The site on this clostridial DUF4362 domain-containing protein posed a mixed chemical problem. Its strands and loops placed hydrophobic side chains beside both acidic and basic ones, so a binder had to cover nonpolar surface while satisfying nearby charges and backbone groups.

Target sequence: MIVKCLDDTLCSTLTVNKEYNVIEEAPEYYVIIDDKNNETICRKSRFSIIEDGDLTKKAKATINELNYQLENEAKDIKQFSIRKNSKGEIKEISIKFKFN

Starting nanobody (VHH): QVQLQESGGGLVQAGGSLRLSCTTSGFIDGSNAMSWFRQAPGEEREFVGEIFLEVGATRYADSVKGRFTISRDNAKNTFYLQMNSLKTEDTAVYYCARLEGSYPGRIVESDFDPWGQGTQVTVSS

Co-folded model of the target and the binder:
Amino acid sequence: MIVKCLDDTLCSTLTVNKEYNVIEEAPEYYVIIDDKNNETICRKSRFSIIEDGDLTKKAKATINELNYQLENEAKDIKQFSIRKNSKGEIKEISIKFKFN
Amino acid sequence: QVQLQESGGGLVQAGGSLRLSCTTSGFIDGSNAMSWFRQAPGEEREFVGEIFLEVGATRYADSVKGRFTISRDNAKNTFYLQMNSLKTEDTAVYYCARLEGSYPGRIVESDFDPWGQGTQVTVSS
């Protein structure tokens, strides 16, 4: 995951508008590699997310949002299909909705 | 260059309390952590506890959890180690040290700079 620094106040190892790799995420903070190449705890409020390169996290977030919508909103599925390999592992999931 | 100075050490009876201070010569960057270590005669230096300045979170060695508390007074450039329910095993020279970064994982003594000169704590039975 890549984040952009928006706030470097009272922190000499961050630069506003610079991008940083997140190596660990906790509820309140990121651990990033700072300007001095140190691992450093930084509060999440200093950053905006530029790119979440973790496709698994993106997929989980999308699945959670979809589950919420199906449980709480009137959404009709037009098409649903799953492809599996010879071991029974899921290779592809496709969902199409009746709305635009 | 930041300098650290410990104070507040002394002789105290077991079960007693003592507050150590670590005064810094200037502002400590929010990206840093501040730690307390101790060393008894003939022993290796031991981690006691740490405060992560960015978020104010603290962590402690198992041997002192529930008895020791770290706090900060930004207006005085001072960090405190409140030691309660003291035991004779707590007898040591206590040091404060700065970590130039703030990682939540392993403790690596060589990553700390600077160190204070130390203050003696002696717990009598």

All structures and changes in binding described here were predicted by computation, and none was observed experimentally. Residues were numbered sequentially along each chain, without an antibody scheme.

In the starting binder's CDR1, Phe27 packed against target Leu10, Gly30 shared a backbone hydrogen bond with that leucine, and Asp29 lay against target Cys11 and Ser12, hydrogen-bonding to the serine's backbone and side chain. In CDR2, Phe52 and Val55 covered target Ile41, while Glu54 formed salt bridges with target Arg43 and Arg46. In CDR3, Ser102 paired with the backbone of the target strand at Glu39 and Ile41. Each round edited the parent, meaning the best design up to that point, and was compared with it.

In round 1, Gly30Ala/Ser31Ile/Tyr103Phe left predicted binding essentially unchanged. In CDR1, Ala30 added packing on target Leu10, and Ile31 settled against target Cys11, Thr13 and Thr40, which the serine had only grazed. In CDR3, Phe103 still rested on target Glu39, but binder Ser102 lost its backbone bond to that residue and binder Pro104 lost its packing. Gains and losses may have cancelled, and the edits were not kept.

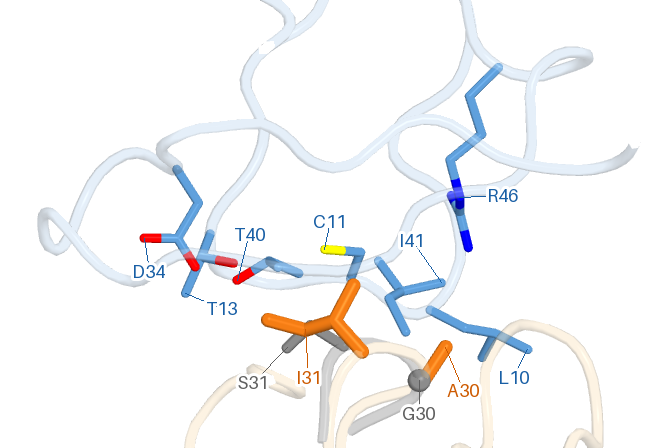
Ser31Ile and Gly30Ala near target Leu10, Cys11, Thr13 and Thr40, with old side chains in gray, new ones in orange and target residues in blue. These views use one predicted model apiece and draw its polar contacts as dashes; the discussion ignores those that don't recur across predictions.

Round 2 tested Ser102Thr, which was predicted to be tolerated, with no clear gain. The threonine kept hydrogen bonds to the backbone of target Glu39 and Ile41 but gave up packing and backbone pairing with Ile41. New CDR1 packing on target Leu10 and Thr13 possibly compensated. The starting design remained the parent.

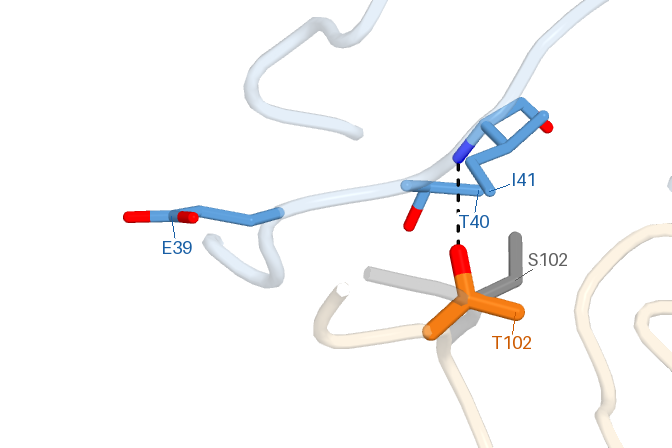
Ser102Thr beside target Glu39, Thr40 and Ile41.

Asp29Ile/Gly101Phe/Tyr103Trp, in round 3, was disfavored by the calculation and dropped. No reliable pose emerged, so the cause could only be inferred. Isoleucine could not reproduce the aspartate's hydrogen bonds to target Ser12, and the larger CDR3 side chains may have crowded target Glu39 and Thr40.

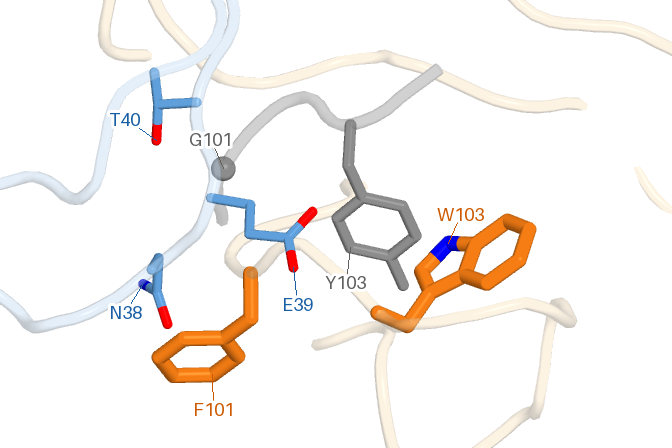
Tyr103Trp and Gly101Phe laid onto the parent's pose, near target Asn38, Glu39 and Thr40.

Round 4 introduced Glu54Asp/Glu100Trp/Tyr103Ser, which was predicted to boost binding. The shorter Asp54 kept the salt bridges to target Arg43 and Arg46 and the bond to the Arg43 backbone, while trading packing on target Ile41 for packing on Arg46. In CDR3, Trp100 lay against target Thr13 in place of a salt bridge to target Lys36, and Ser103 gave up the tyrosine's contact with target Glu39. A compact acid and a broad aromatic surface plausibly suited these spots, although no edit was isolated. This variant became the parent.

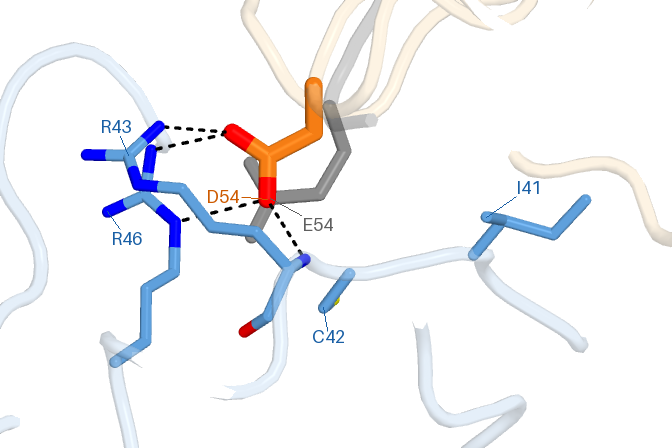
Glu54Asp among target Ile41, Cys42, Arg43 and Arg46, with the earlier binder laid onto the variant's pose.

In round 5, Phe52Pro/Trp100Arg/Ser102Val was predicted to be severely damaging and was discarded. The variant could not be placed with confidence. It lacked the aromatic rings that had covered target Ile41 and Thr13, a likely cost in nonpolar packing.

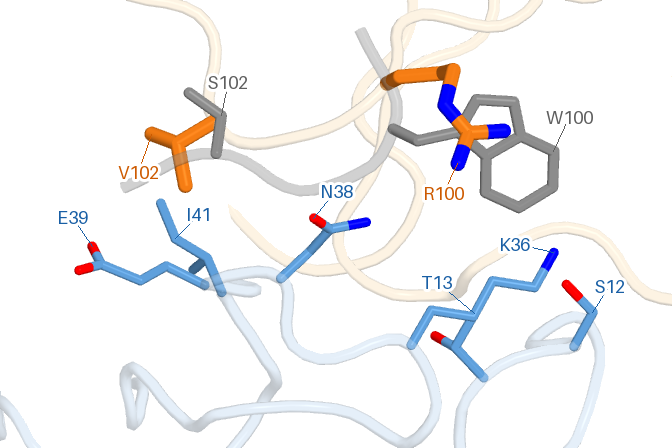
Ser102Val and Trp100Arg with target Thr13, Lys36, Glu39 and Ile41.

The round 6 variant, Asp29Asn/Gly30Lys/Ser102Gly, was predicted to bind far more weakly, and the parent stood. Its pose was uncertain. The CDR1 edits replaced a negative charge with a positive one along the target's Leu10 to Ser12 loop, and glycine may have loosened the CDR3 backbone that paired with target Glu39.

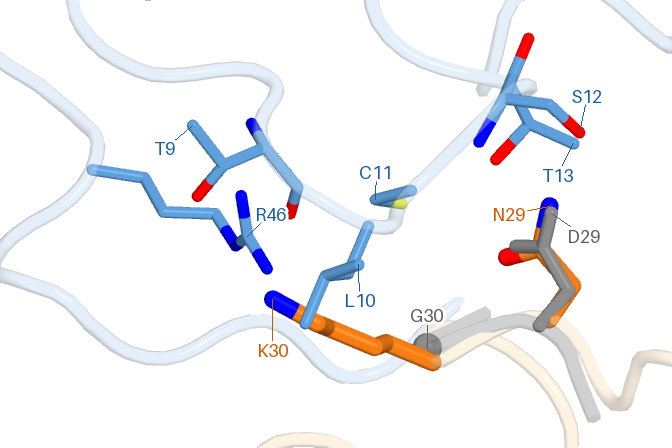
Asp29Asn and Gly30Lys overlaid on the parent's pose, beside target Leu10, Cys11, Ser12 and Arg46.

With Ser31Phe/Asp54Leu/Ser103Asp in round 7, predicted binding was sharply reduced, and the edits were set aside. No dependable contacts could be assigned. Leucine could not form salt bridges with target Arg43 and Arg46, which was a probable liability, though a bulky ring beside target Thr13 could also have contributed.

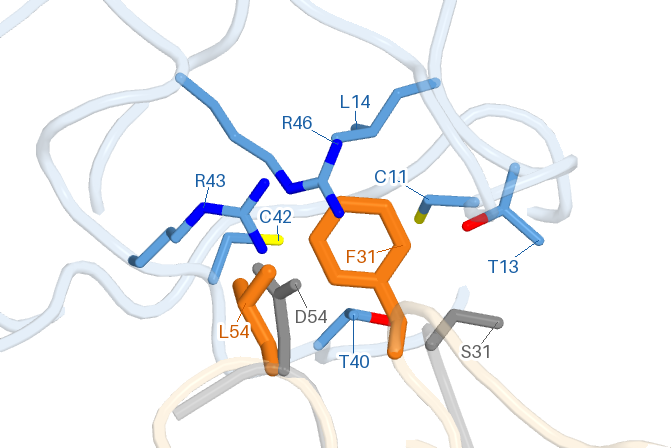
Asp54Leu and Ser31Phe placed on the parent's pose, with target Thr13, Arg43 and Arg46.

Round 8 combined Asp29Lys/Asp54Gly/Ser103Met, which the calculation strongly disfavored. The variant had no well-defined pose and was not kept. It had lost the carboxylates that engaged target Ser12 and the target arginines, presumably weakening the hold of CDR1 and CDR2 together.

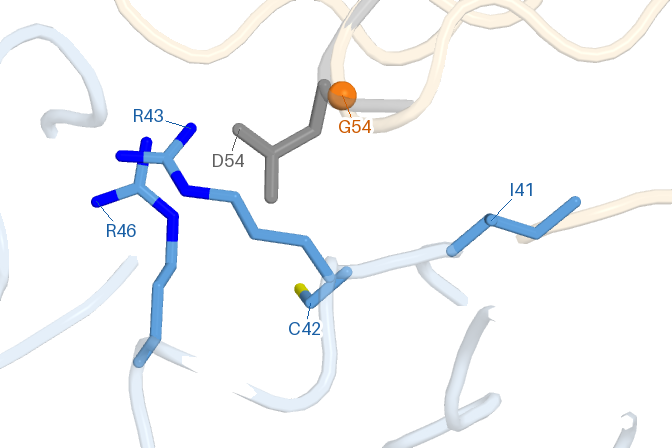
Asp54Gly superimposed on the parent's pose, near target Cys42, Arg43 and Arg46.

Gly30Glu/Phe52Ile/Arg106His, in round 9, was predicted to diminish binding and was rejected. The complex was not reliably modelled. A charge beside target Leu10 or the loss of the ring on target Ile41 might have been responsible, whereas binder Arg106 in CDR3 had no lasting contact to lose.

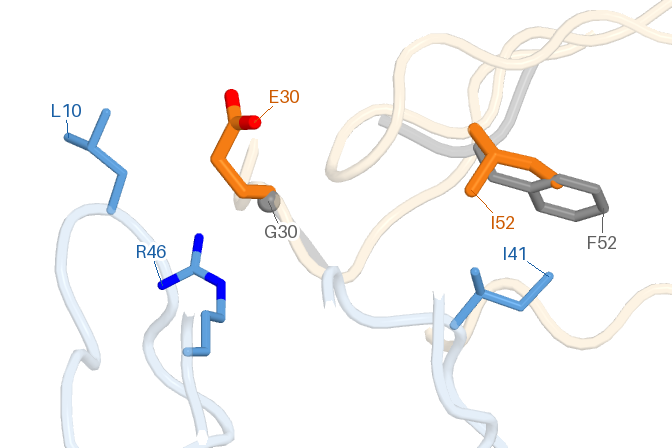
Gly30Glu and Phe52Ile with target Leu10, Ile41 and Arg46.

In round 10, Asp29Trp/Ser31Glu/Phe52Ile was predicted to be highly damaging, leaving the parent in place. Without a trustworthy pose, the effects could not be traced. Tryptophan may have been too large for the aspartate's polar niche at target Ser12, and the side chains facing target Thr13 and Ile41 changed as well.

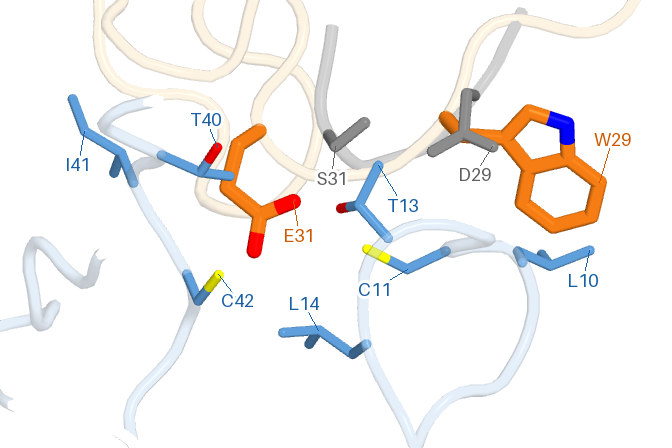
Ser31Glu and Asp29Trp laid onto the parent's pose, near target Leu10, Cys11, Thr13 and Thr40.

Round 11 made the single edit Asp29Glu, and predicted binding was greatly reduced. The binder no longer had a reliable placement, and the edit was dropped. Glutamate kept the charge and added only a methylene group, which suggested that hydrogen bonding to target Ser12 depended on the precise reach of aspartate.

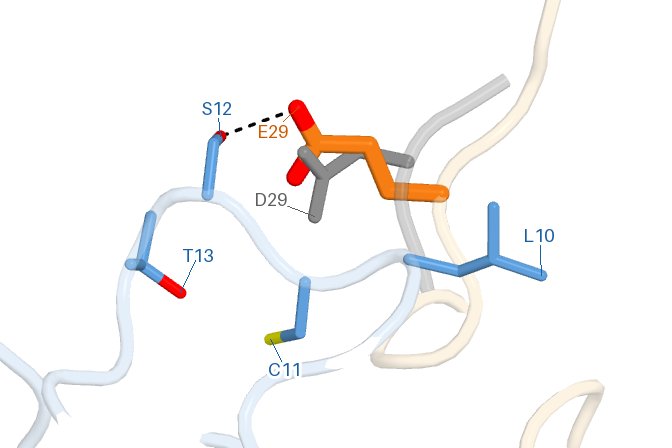
Asp29Glu beside target Leu10, Cys11, Ser12 and Thr13.

Phe52Leu/Ser102Val/Arg106Glu was heavily disfavored by the calculation in round 12 and went no further. Its contacts were unresolved. Leucine lacked the flat face that phenylalanine had offered target Ile41, valine removed a hydroxyl near the target strand, and the charge reversal may have disturbed CDR3.

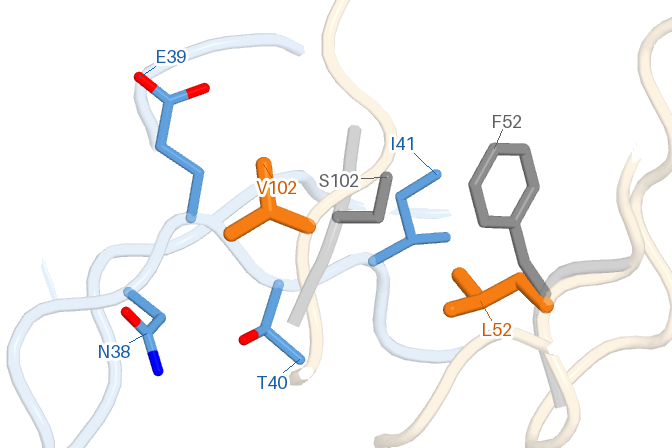
Ser102Val and Phe52Leu overlaid on the parent's pose, along target Asn38 to Ile41.

Round 13 tried Asp29Gln/Trp100Asn/Pro104Tyr, which was predicted to diminish binding greatly and was not retained. No convincing pose was found. A longer, neutral side chain at target Ser12 and the loss of the indole on target Thr13 were plausible causes. Binder Pro104 made no stable contact in this parent but may have shaped CDR3.

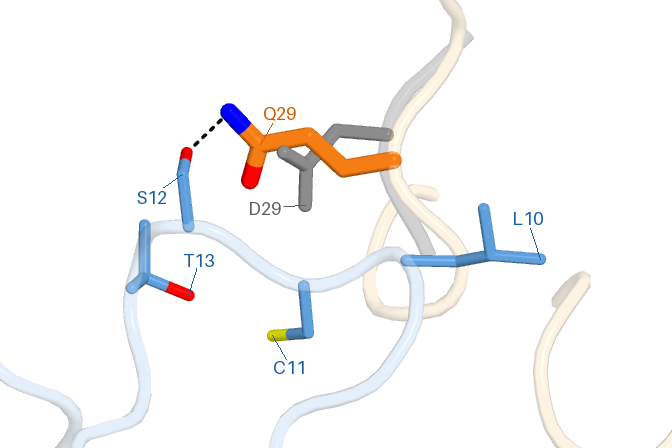
Asp29Gln with target Leu10, Cys11, Ser12 and Thr13.

In round 14, Gly30Leu was predicted to be advantageous. The leucine preserved the backbone hydrogen bond to target Leu10 and added hydrophobic packing against the same residue, a likely source of the gain. Elsewhere, binder Ser102 regained a hydrogen bond to the backbone of target Ile41, and binder Ser103 came to rest on target Glu39. The edit was carried forward.

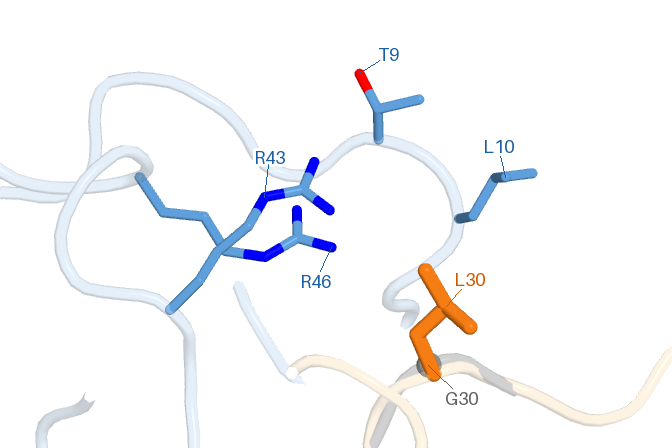
Gly30Leu near target Thr9, Leu10, Arg43 and Arg46.

The round 15 variant, Asp29Val/Trp100Gln/Pro104Ile, was predicted to bind much more weakly and was discarded. Valine had no polar side-chain group for target Ser12, and glutamine replaced the ring on target Thr13, either of which could have mattered. The pose was too uncertain to show whether isoleucine could take over the contact that Pro104 now made with target Ile41.

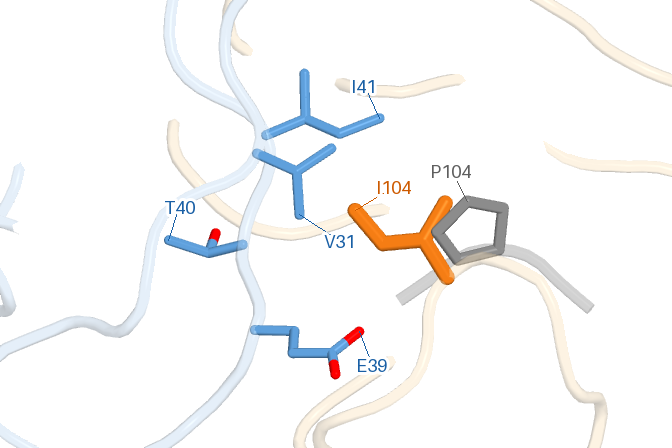
Pro104Ile with target Val31, Glu39, Thr40 and Ile41.

Round 16 examined Phe52Pro alone, which was strongly disfavored by the calculation, so the parent was kept. The variant lacked a dependable pose. Proline removed the aromatic cover from target Ile41 and may also have distorted the CDR2 backbone.

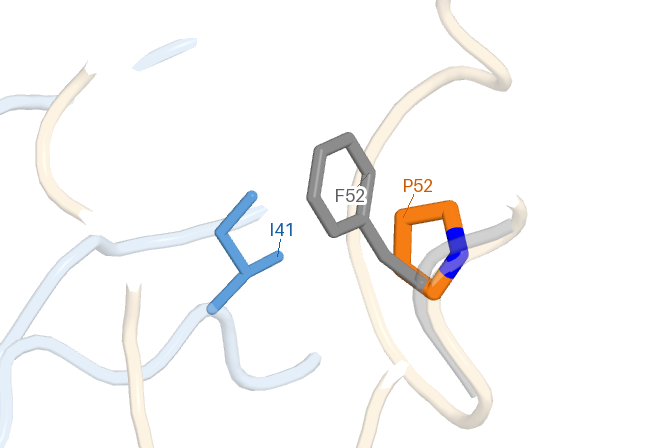
Phe52Pro laid onto the parent's pose, beside target Ile41.

With Ala57Leu/Ser102Thr/Pro104Arg in round 17, predicted binding was improved. In CDR2, Leu57 reached target Tyr29, where alanine had made no steady contact. Arg104 exchanged the proline's packing on target Ile41 for salt bridges with target Glu24 and Glu39, and Thr102 kept the backbone bond to Glu39. Binder Val55 shifted from target Tyr29 to Cys42, and binder Ser103 released target Glu39. Since Ser102Thr had been neutral in an earlier background, the new packing and charge pairing were the likelier contributors, though neither was tested alone. All three edits entered the parent.

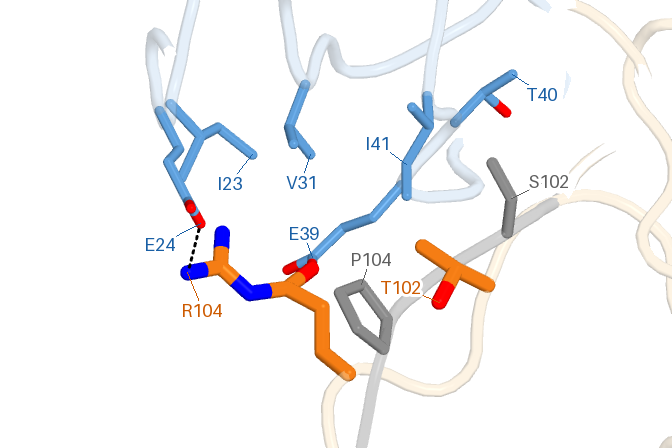
Ser102Thr and Pro104Arg among target Glu24, Val31, Glu39 and Ile41.

In round 18, the Thr102Asn/Gly105Ser/Glu109Leu variant was predicted to bind more tightly and was adopted. Asn102 kept the backbone pairing with target Glu39 and the packing on target Ile41, and added a side-chain hydrogen bond to the Glu39 backbone. Further along CDR3, Ser105 only brushed target Glu39, Leu109 made no persistent contact, and Arg104 lost its salt bridge to Glu39. The new hydrogen bond may have helped, but the contacts did not fully explain the gain.

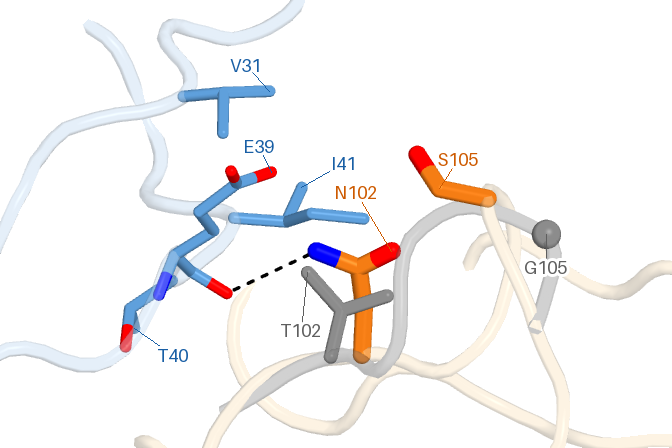
Thr102Asn and Gly105Ser near target Val31, Glu39, Thr40 and Ile41.

The round 18 design was the best overall, with a confidently modelled interface and far better predicted binding than the start. It carried Gly30Leu/Glu54Asp/Ala57Leu/Glu100Trp/Ser102Asn/Tyr103Ser/Pro104Arg/Gly105Ser/Glu109Leu.

Final sequence: QVQLQESGGGLVQAGGSLRLSCTTSGFIDLSNAMSWFRQAPGEEREFVGEIFLDVGLTRYADSVKGRFTISRDNAKNTFYLQMNSLKTEDTAVYYCARLWGNSRSRIVLSDFDPWGQGTQVTVSS

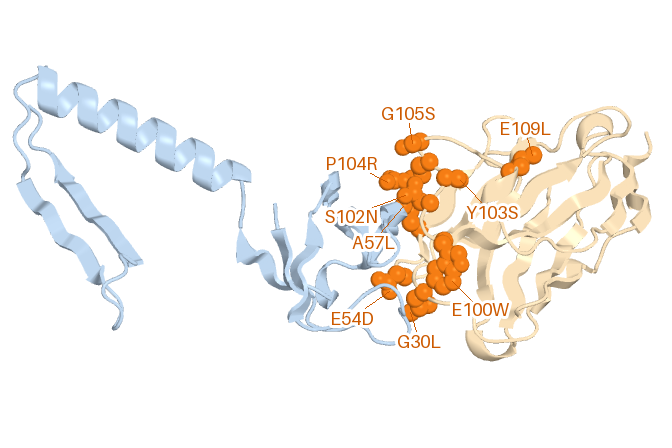
The whole final complex, with the target in pale blue, the binder in pale orange and side chains that differ from the start as orange spheres.

Taken together, the predictions favored a binder with short acidic anchors flanked by hydrophobic packing. The anchors were Asp29, hydrogen-bonded to target Ser12, and Asp54, paired with target Arg43 and Arg46, a role that glutamate at 54 had also filled. Binder Phe27 and Leu30 covered target Leu10, while binder Phe52 and Val55 covered target Ile41. Position 102 held the backbone of target Glu39 with a small polar residue, whether serine, threonine or asparagine. The favored designs also placed a leucine at 57 against target Tyr29, a tryptophan at 100 against target Thr13 and an arginine at 104 opposite target Glu24, although these were supported only in combination with other edits.

The clearest changes to avoid were lengthening binder Asp29 to glutamate and putting proline at position 52, each predicted to be severely damaging alone. More broadly, every variant that replaced Asp29 or Phe52, removed the acid at 54, put a charge at 30, or placed valine or glycine at 102 was disfavored, though most carried other edits that could have shared the cost.